Side chains for binding a bacterial thioesterase

A tryptophan stands out from a helix of this bacterial thioesterase, in a site bordered by strands and loops. The binder is a helical miniprotein of 84 residues that meets the site mainly with its second and third helices. All structures and binding effects described here, however plausible, are computed rather than measured.

Target sequence: MNISRFCRRLGITVHAATVTKVVLSAPLVLNINHRETVFGGSASAVAILSAWTLLHLRLDATGLPHRLVIQENTMSYDKPITDDLRAVCMFDEETIWARFITILTRKRMARIHVTAILECDGDIVGRFAGSFVALVRQST

Starting binder sequence: MFFSEAELARMERIVTQLERDVENGNDDAAAAAARLAQDISNAPRASGRPLTPEERRILDRANAVMMRVFEGFLDEVFRQRGLR

Predicted starting complex, target first:
Amino acid sequence: MNISRFCRRLGITVHAATVTKVVLSAPLVLNINHRETVFGGSASAVAILSAWTLLHLRLDATGLPHRLVIQENTMSYDKPITDDLRAVCMFDEETIWARFITILTRKRMARIHVTAILECDGDIVGRFAGSFVALVRQST
Amino acid sequence: MFFSEAELARMERIVTQLERDVENGNDDAAAAAARLAQDISNAPRASGRPLTPEERRILDRANAVMMRVFEGFLDEVFRQRGLR
Repeated sequence: MNISRFCRRLGITVHAATVTKVVLSAPLVLNINHRETVFGGSASAVAILSAWTLLHLRLDATGLPHRLVIQENTMSYDKPITDDLRAVCMFDEETIWARFITILTRKRMARIHVTAILECDGDIVGRFAGSFVALVRQST
Repeated sequence: MFFSEAELARMERIVTQLERDVENGNDDAAAAAARLAQDISNAPRASGRPLTPEERRILDRANAVMMRVFEGFLDEVFRQRGLR
């Protein structure tokens, strides 16, 4: 089984992976570099990955051949991250999803907005918001 | 404009190195790419100004670095769920 070196090095664990919820954890000890500023980058990456994974689970369920790219993201941090990190992405807005799929099917490209939270020791320590673009892949 | 010419040149050098890093299997590039993408996306967008073409190009490249690393993780998630 080939596991991404990203997953092994960051120690990412999947606690939930459904079409409505993805929960990932990462131990911050494995995500430290000597400049300390990489903590923000690692936290951002895990948040983006939670949203990326959720959208792919939902898109795969449609059977549409697709590509998914992040277009924009915004992170905010309320507290320093001083222990193991959880990223929680929830999406259960089915009317928004249906509209997104209608546009994607018709126009071969559609944008969707997703949010996630970062938790540490049961506290919300940060928030992610991102825009993703899906494209229908053409079969050759 | 949110970034000076010097800042754009630095960001260009950073993303170029991150592209090399991911090509060489250094998946730590994903965290650095996420930070770069965040810095560009968090620039003062409250003004309503869109990113310039150069700012957008660097952002797209940083996002592409992240997504190349993320593909392996997605395969593991799908395997755990029995989807393929």

Each variant is made from the best design so far and compared with it. Substitutions are always in the binder.

1. Q: Does the F73W variant gain or lose affinity for the target? A: It is predicted to lose affinity. On the third helix, binder Phe73 sits among target Cys7, Ile12, Val14, Leu24 and Leu49. Tryptophan gives up Leu24 but reaches target Phe6 and hydrogen-bonds to target Thr53. Elsewhere, binder Asp28 loses its salt bridge to target Arg9, and binder Arg81 its hydrogen bond to the backbone of target Ala17. In this setting, the larger ring may disturb the surrounding fit.

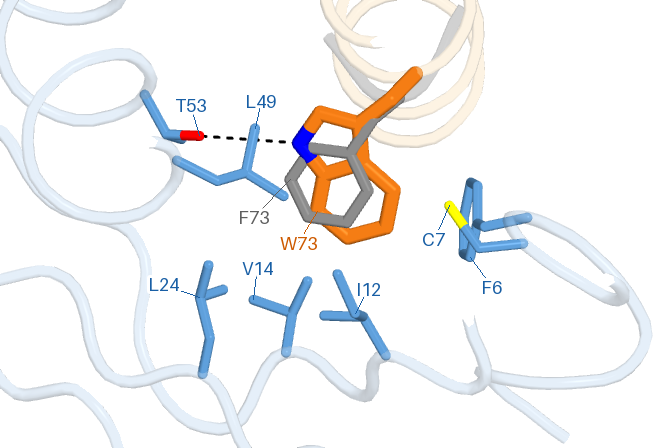
F73W, with the old side chain in gray, the new one in orange and target residues, including Phe6, Leu24 and Thr53, in blue. The close-ups each come from a single predicted structure, whose polar contacts are dashed; the text goes by what most predictions agree on, which may be fewer bonds.

2. Q: Is the R35F/F70Y variant predicted to strengthen or weaken binding? A: It is predicted to weaken it greatly. On the second helix, binder Arg35 hydrogen-bonds to target Thr37, whereas phenylalanine only rests against target Gly41. On the third, binder Phe70 lies among target Phe6, Ala45, Ile48, Leu49 and Trp52, and tyrosine loses the Trp52 contact. A hydroxyl may be unwelcome in such oily surroundings, though either substitution could be responsible.

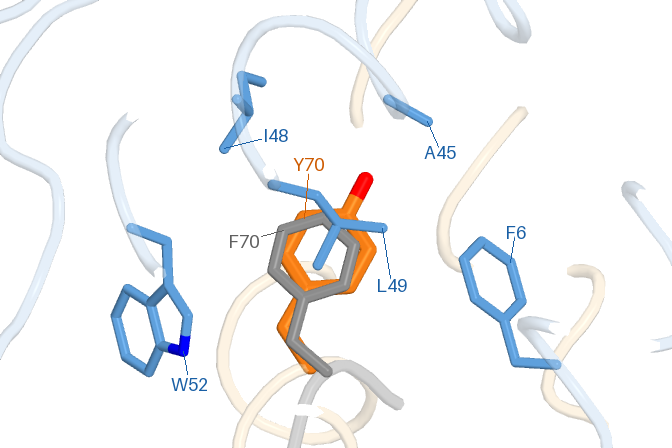
F70Y among target Phe6, Ala45, Ile48, Leu49 and Trp52.

3. Q: Should S41V be avoided? A: Yes, predicted binding drops sharply, and the variant cannot be placed reliably on the target. Binder Ser41, on the second helix, hydrogen-bonds to the backbone of target Asn73. Valine has no hydroxyl to offer that strand, a plausible cause, although its actual contacts remain uncertain.

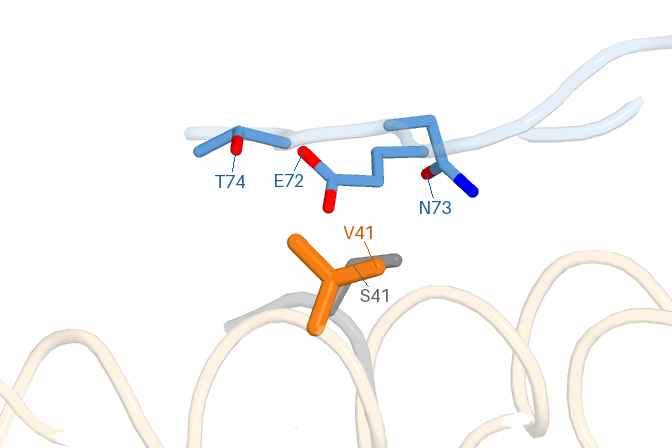
S41V laid onto the earlier design's pose, beside target Glu72, Asn73 and Thr74.

4. Q: Does F70L/E76W favour or disfavour binding? A: It strongly disfavours modelled binding. Leucine at binder position 70 keeps target Phe6, Leu49 and Trp52 but no longer reaches Ala45 or Ile48. Binder Trp76 touches target Ile3, just as the glutamate does. A few contacts form and break elsewhere. Leucine probably fills the hydrophobic patch less completely than phenylalanine, but its effect is not isolated.

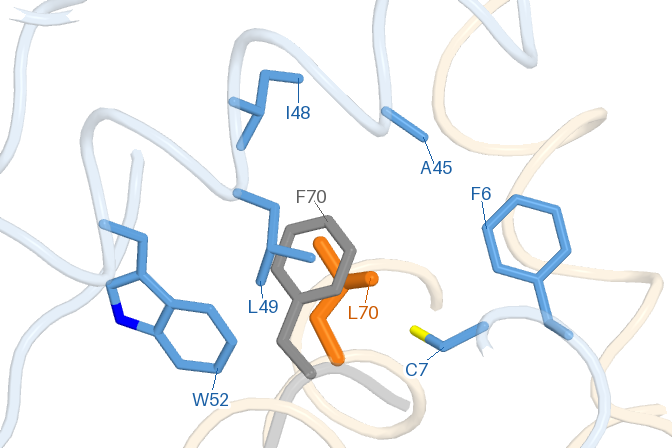
F70L with target Phe6, Ala45, Ile48, Leu49 and Trp52.

5. Q: After A31P/S41V, how well does this binder bind? A: It is expected to bind far less well, and no trustworthy arrangement of the complex emerges. Binder Ala31 only grazes target Gly41, Ser42 and Ala45, and proline could distort the second helix there. However, S41V alone gives a similar result, so the proline's share is unknown.

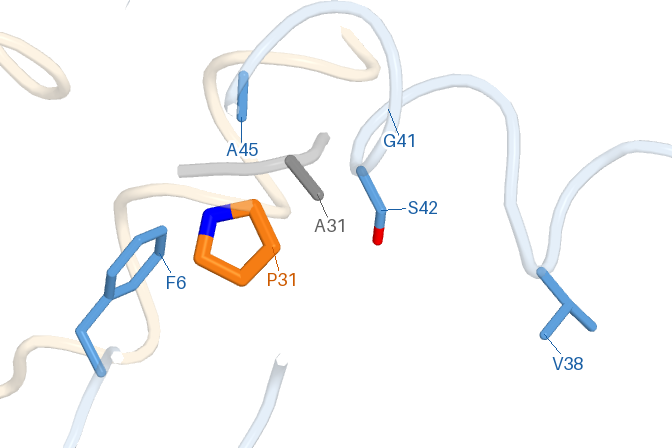
A31P near target Gly41, Ser42 and Ala45.

6. Q: How is the thermodynamic favourability of binding affected by R45Q/G72H? A: It is predicted to be about unchanged. Binder Arg45 has no lasting contact, while glutamine meets target Thr74. Binder Gly72 brushes target Ser4, and histidine lies against it. These additions seem too peripheral to matter, and the starting design remains the best so far.

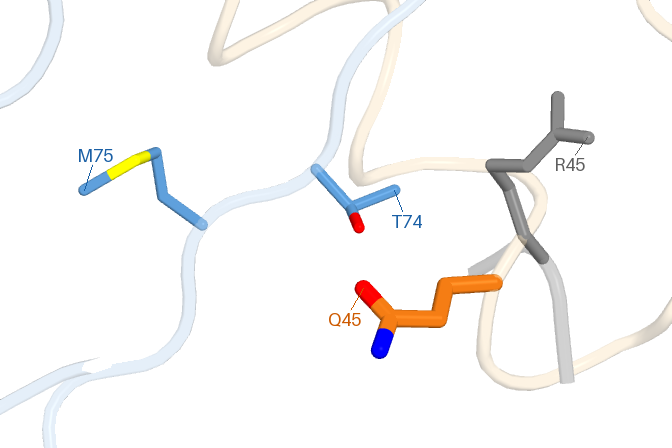
R45Q beside target Thr74 and Met75, with the old binder laid onto the new pose.

7. Q: Does the R35Q/Q38N variant gain or lose affinity? A: It gains predicted affinity. Binder Gln35 leaves the arginine's partner, target Thr37, to lie against target Gly40 and Gly41 and hydrogen-bond to the Gly41 backbone. Binder Asn38 trades the glutamine's hydrogen bonds with target Ser44 and Tyr77 for one to the backbone of target Met75. Binder Asn63 also gains a bond to the backbone of target Gln71. Shorter polar side chains may let the second helix sit more snugly. Both substitutions are carried forward.

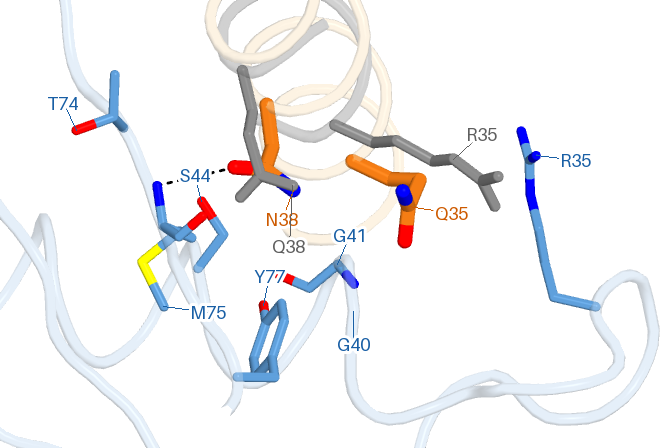
R35Q and Q38N with target Gly40, Gly41, Ser44, Met75 and Tyr77.

8. Q: Is the N63F/V77I variant predicted to strengthen or weaken binding? A: It is predicted to strengthen it. On the third helix, binder Asn63 hydrogen-bonds to the backbone of target Ile70 and Gln71. Phenylalanine forfeits those bonds but lies along the strand from target Ile70 to Asn73. Binder Ile77 presses on target Val14, which valine only skims. The added nonpolar surface plausibly outweighs the lost bonds, and the pair is kept.

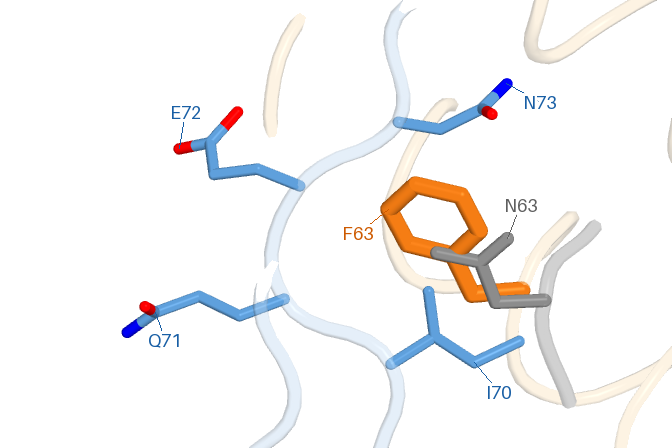
N63F beside target Ile70, Gln71, Glu72 and Asn73.

9. Q: Should G25Y/V69F be avoided? A: Yes, modelled binding drops. Binder Gly25, in a loop, makes a backbone hydrogen bond to target Arg5, and binder Val69 touches target Phe6. Neither new ring finds a lasting partner, and binder Asp27 also lets go of target Phe6. The extra bulk appears to cost contacts with this target loop.

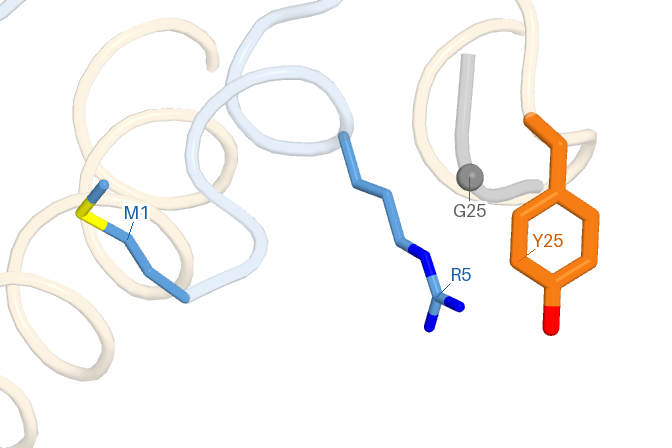
G25Y near target Met1 and Arg5.

10. Q: Does R56L/F78W favour or disfavour binding? A: It is computed to disfavour binding greatly. On the third helix, binder Arg56 forms a salt bridge with target Glu72 and a hydrogen bond to the backbone of target Gln71, and leucine can make neither. Binder Trp78 meets the same target His56, Leu57 and Asp60 as phenylalanine. Losing the arginine is the likelier cause, though it is not tested alone.

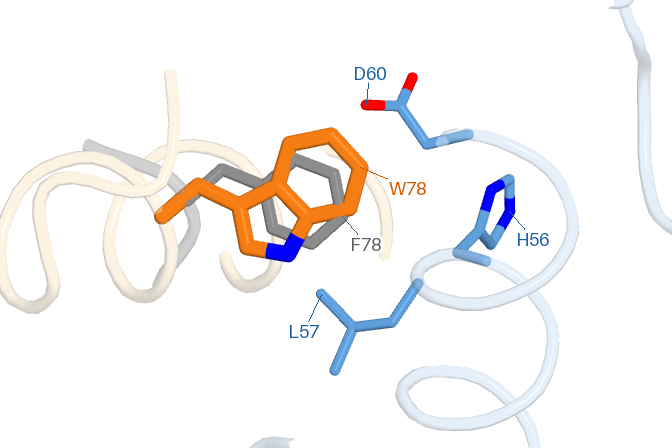
F78W against target His56, Leu57 and Asp60.

11. Q: After F73W, now in a design carrying R35Q, Q38N, N63F and V77I, how well does the binder bind? A: It is predicted to bind better. Binder Trp73 keeps target Ile12 and Leu49 and exchanges Cys7 and Leu24 for Leu10. Binder Ala31, Leu74 and Ile77 gain contacts with target Phe39, Trp52 and Leu49, respectively, while binder Asp27 and Val69 lose target Phe6. The reversal from variant 1 suggests that the intervening substitutions let the larger ring settle differently. Trp73 is carried forward.

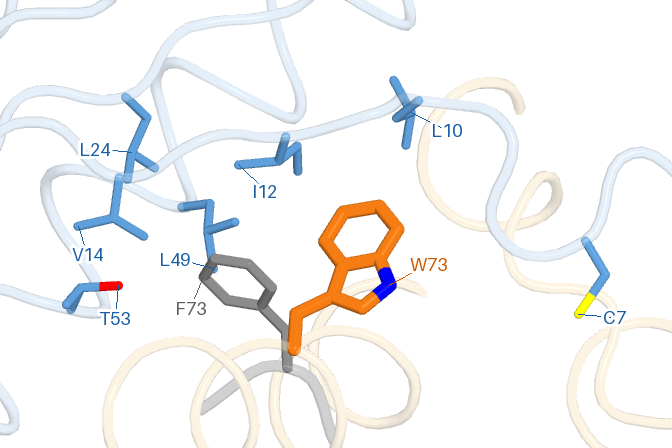
F73W among target Cys7, Leu10, Ile12, Leu24 and Leu49.

12. Q: How is the thermodynamic favourability of binding affected by D28E/A31F? A: It is predicted to go down. Binder Asp28 rests on target Arg9, whereas glutamate only brushes target Leu10. Binder Ala31 now touches target Phe39 and Ser42. Phenylalanine loses Phe39 but adds target Leu10, Ile12, Leu30 and Ala45. Meanwhile, binder Ile77 loses target Leu49 and binder Arg81 loses target Val14, so local bulk may loosen the third helix's hold.

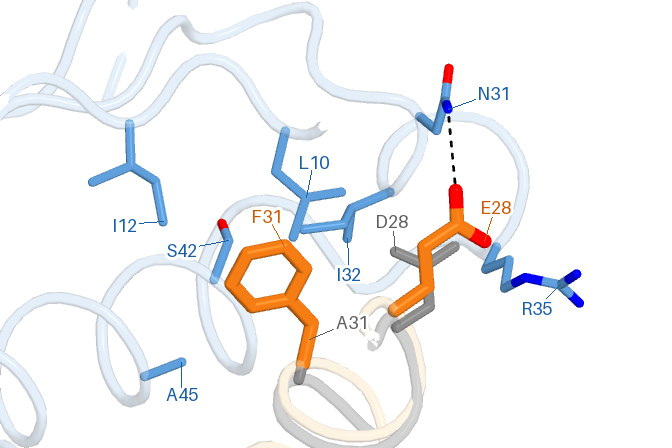
D28E and A31F with target Leu10, Ile12, Ser42 and Ala45.

13. Q: Does the A31F/N42H variant gain or lose affinity? A: It loses predicted affinity. Binder Phe31 again reaches target Leu10, Leu30 and Ala45 at the expense of Phe39, while binder position 42 hardly meets target Met75 with either side chain. The binder shifts on the target, and its Ile77 and Arg81 lose the same contacts as in variant 12. This repetition casts suspicion on the shared A31F.

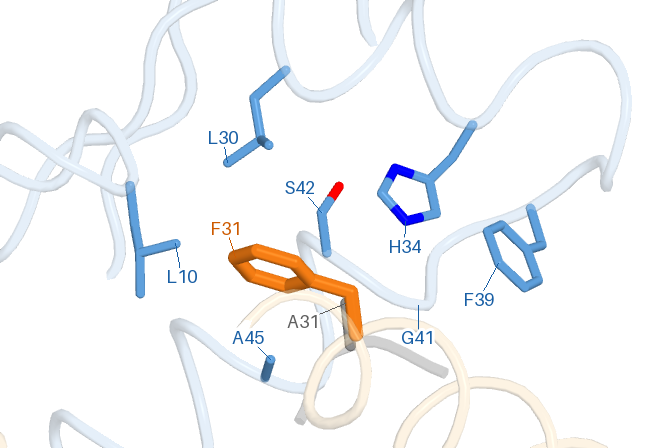
A31F among target Leu10, Leu30, Phe39, Ser42 and Ala45.

14. Q: Is the A30V/S41V variant predicted to strengthen or weaken binding? A: It is predicted to weaken it. Binder Val30 reaches target Phe6, where alanine only grazes target Ala45. But binder Ser41 now hydrogen-bonds to both the backbone and side chain of target Asn73, and valine scarcely contacts that residue. Together with variant 3, this suggests that the small hydroxyl matters.

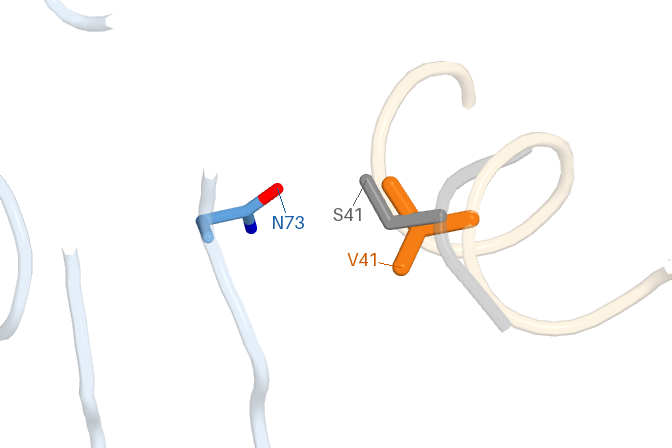
S41V beside target Asn73.

15. Q: Should A31M/L83F be avoided? A: Yes, computed binding falls steeply. Binder Met31 keeps target Ser42 and trades Phe39 for Leu10. In the binder's tail, Phe83 leans on target Leu57, which leucine only skims. Binder Ser41 loses its bond to the side chain of target Asn73, and binder Ile77 and Arg81 again lose contacts. Crowding at position 31 fits this pattern, but the contacts do not explain why the drop is so large.

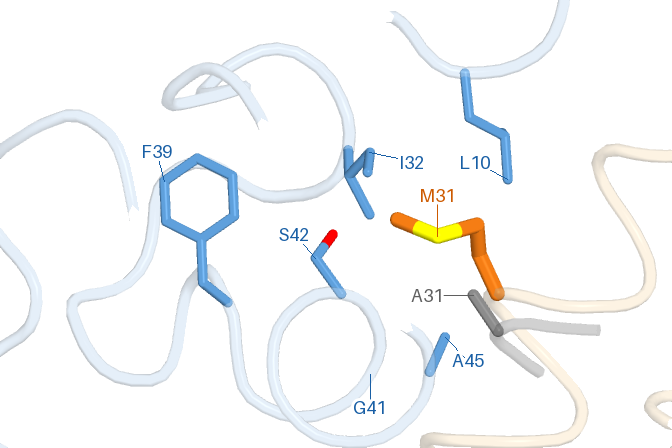
A31M near target Leu10, Phe39, Ser42 and Ala45.

16. Q: Does F63N/W73F favour or disfavour binding? A: It disfavours predicted binding. Both positions return to their starting residues. Binder Asn63 hydrogen-bonds to the backbone of target Ile70 but no longer covers Gln71 to Asn73. Binder Phe73 exchanges target Leu10 for Cys7, and binder Ala31 loses target Phe39 and Ser42. The result agrees with variants 8 and 11, without separating the two substitutions.

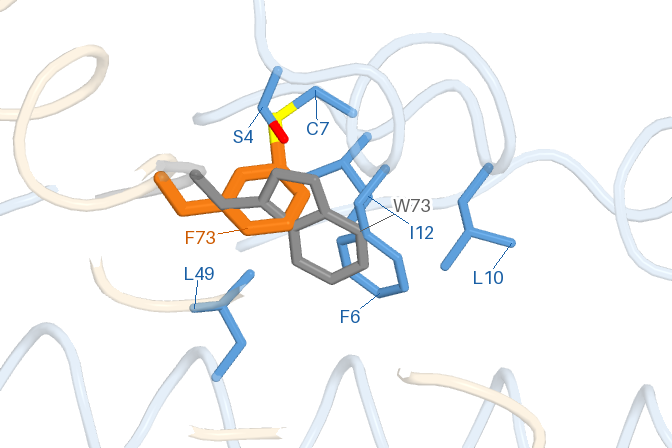
W73F among target Cys7, Leu10, Ile12 and Leu49.

17. Q: After F70G/L83K, how well does this binder bind? A: It is expected to bind much less well. Binder Phe70 fits among target Ala45, Ile48, Leu49, Trp52 and Ile70, and glycine leaves that patch almost bare. Binder Lys83 finds no stable partner, but the leucine's contacts are already faint. The missing ring is the probable cause, and glycine may also destabilize the third helix.

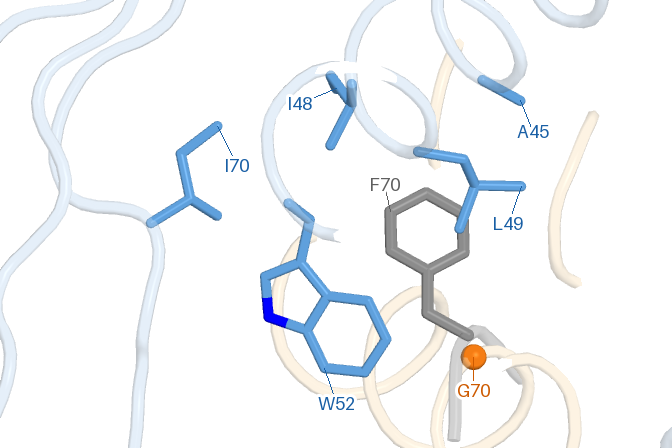
F70G with target Ala45, Ile48, Leu49, Trp52 and Ile70.

18. Q: How is the thermodynamic favourability of binding affected by Q35S/M66E? A: In the model, it goes down. Binder Gln35 touches target Phe39 and hydrogen-bonds to the backbone of target Gly41, and serine seems too short for either. Binder Met66 lies on target Ile48, whereas glutamate brings a charge near that nonpolar surface and makes little contact. Both changes could contribute.

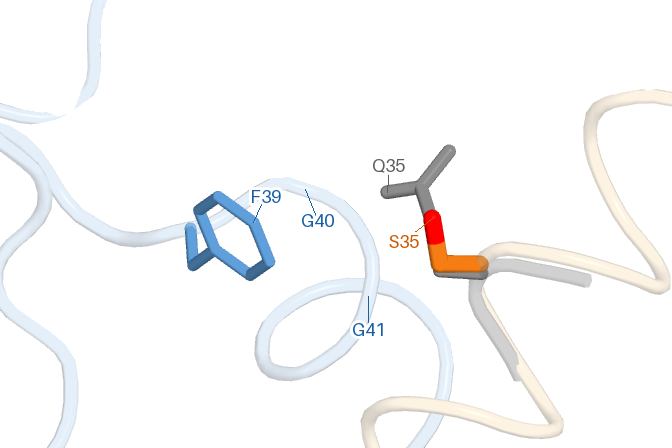
Q35S beside target Phe39, Gly40 and Gly41.

19. Q: Does the D28H/S41Y variant gain or lose affinity? A: It is predicted to lose affinity. Binder His28 still touches target Arg9 but lacks aspartate's complementary charge. Binder Tyr41 hydrogen-bonds to target Glu72 and rests on Asn73, giving up serine's two bonds to the latter. Binder Asn42 gains contacts with the same strand while binder Asn38 loses target Met75. A hydroxyl on a long ring seems a poor replacement for serine, though D28H may share the cost.

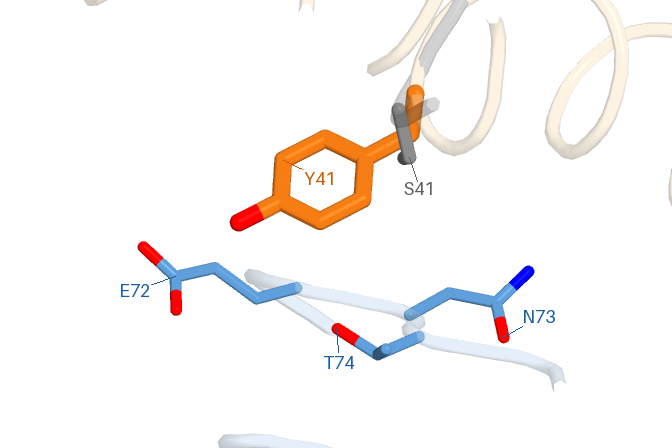
S41Y beside target Glu72, Asn73 and Thr74.

The best design overall is variant 11, which carries R35Q, Q38N, N63F, F73W and V77I. It is predicted to bind far better than the starting design, with a confidently modelled interface.

Final binder sequence: MFFSEAELARMERIVTQLERDVENGNDDAAAAAAQLANDISNAPRASGRPLTPEERRILDRAFAVMMRVFEGWLDEIFRQRGLR

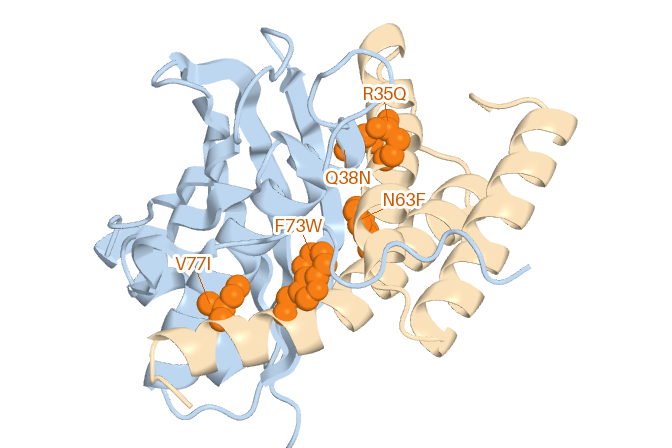
The final complex, with the target in pale blue, the binder in pale orange and the side chains that differ from the start as orange spheres.

For this target, the predictions favour a hydrophobic face on the binder's third helix. Phe70 covers the patch around target Leu49 and Trp52, supported by binder Met66, Met67, Leu74, Ile77 and Phe78. Binder Phe63 lies along the target strand at Ile70 to Asn73. Tryptophan at binder position 73 suits target Leu10, Ile12 and Leu49, but is favoured only with the other retained substitutions in place.

On the second helix, the predictions favour compact side chains: Ala31 against target Phe39 and Ser42, Gln35 bonding to the backbone of target Gly41, Asn38 to target Ser44 and Asn73, and Ser41 to target Asn73. Binder Arg56 supplies a positive charge for target Glu72.

They argue against bulk at binder position 31, valine or tyrosine at 41, tyrosine, leucine or glycine at 70, a charge at 66 and removal of Arg56. Of these, only S41V is tested alone, so the others are inferences from paired substitutions.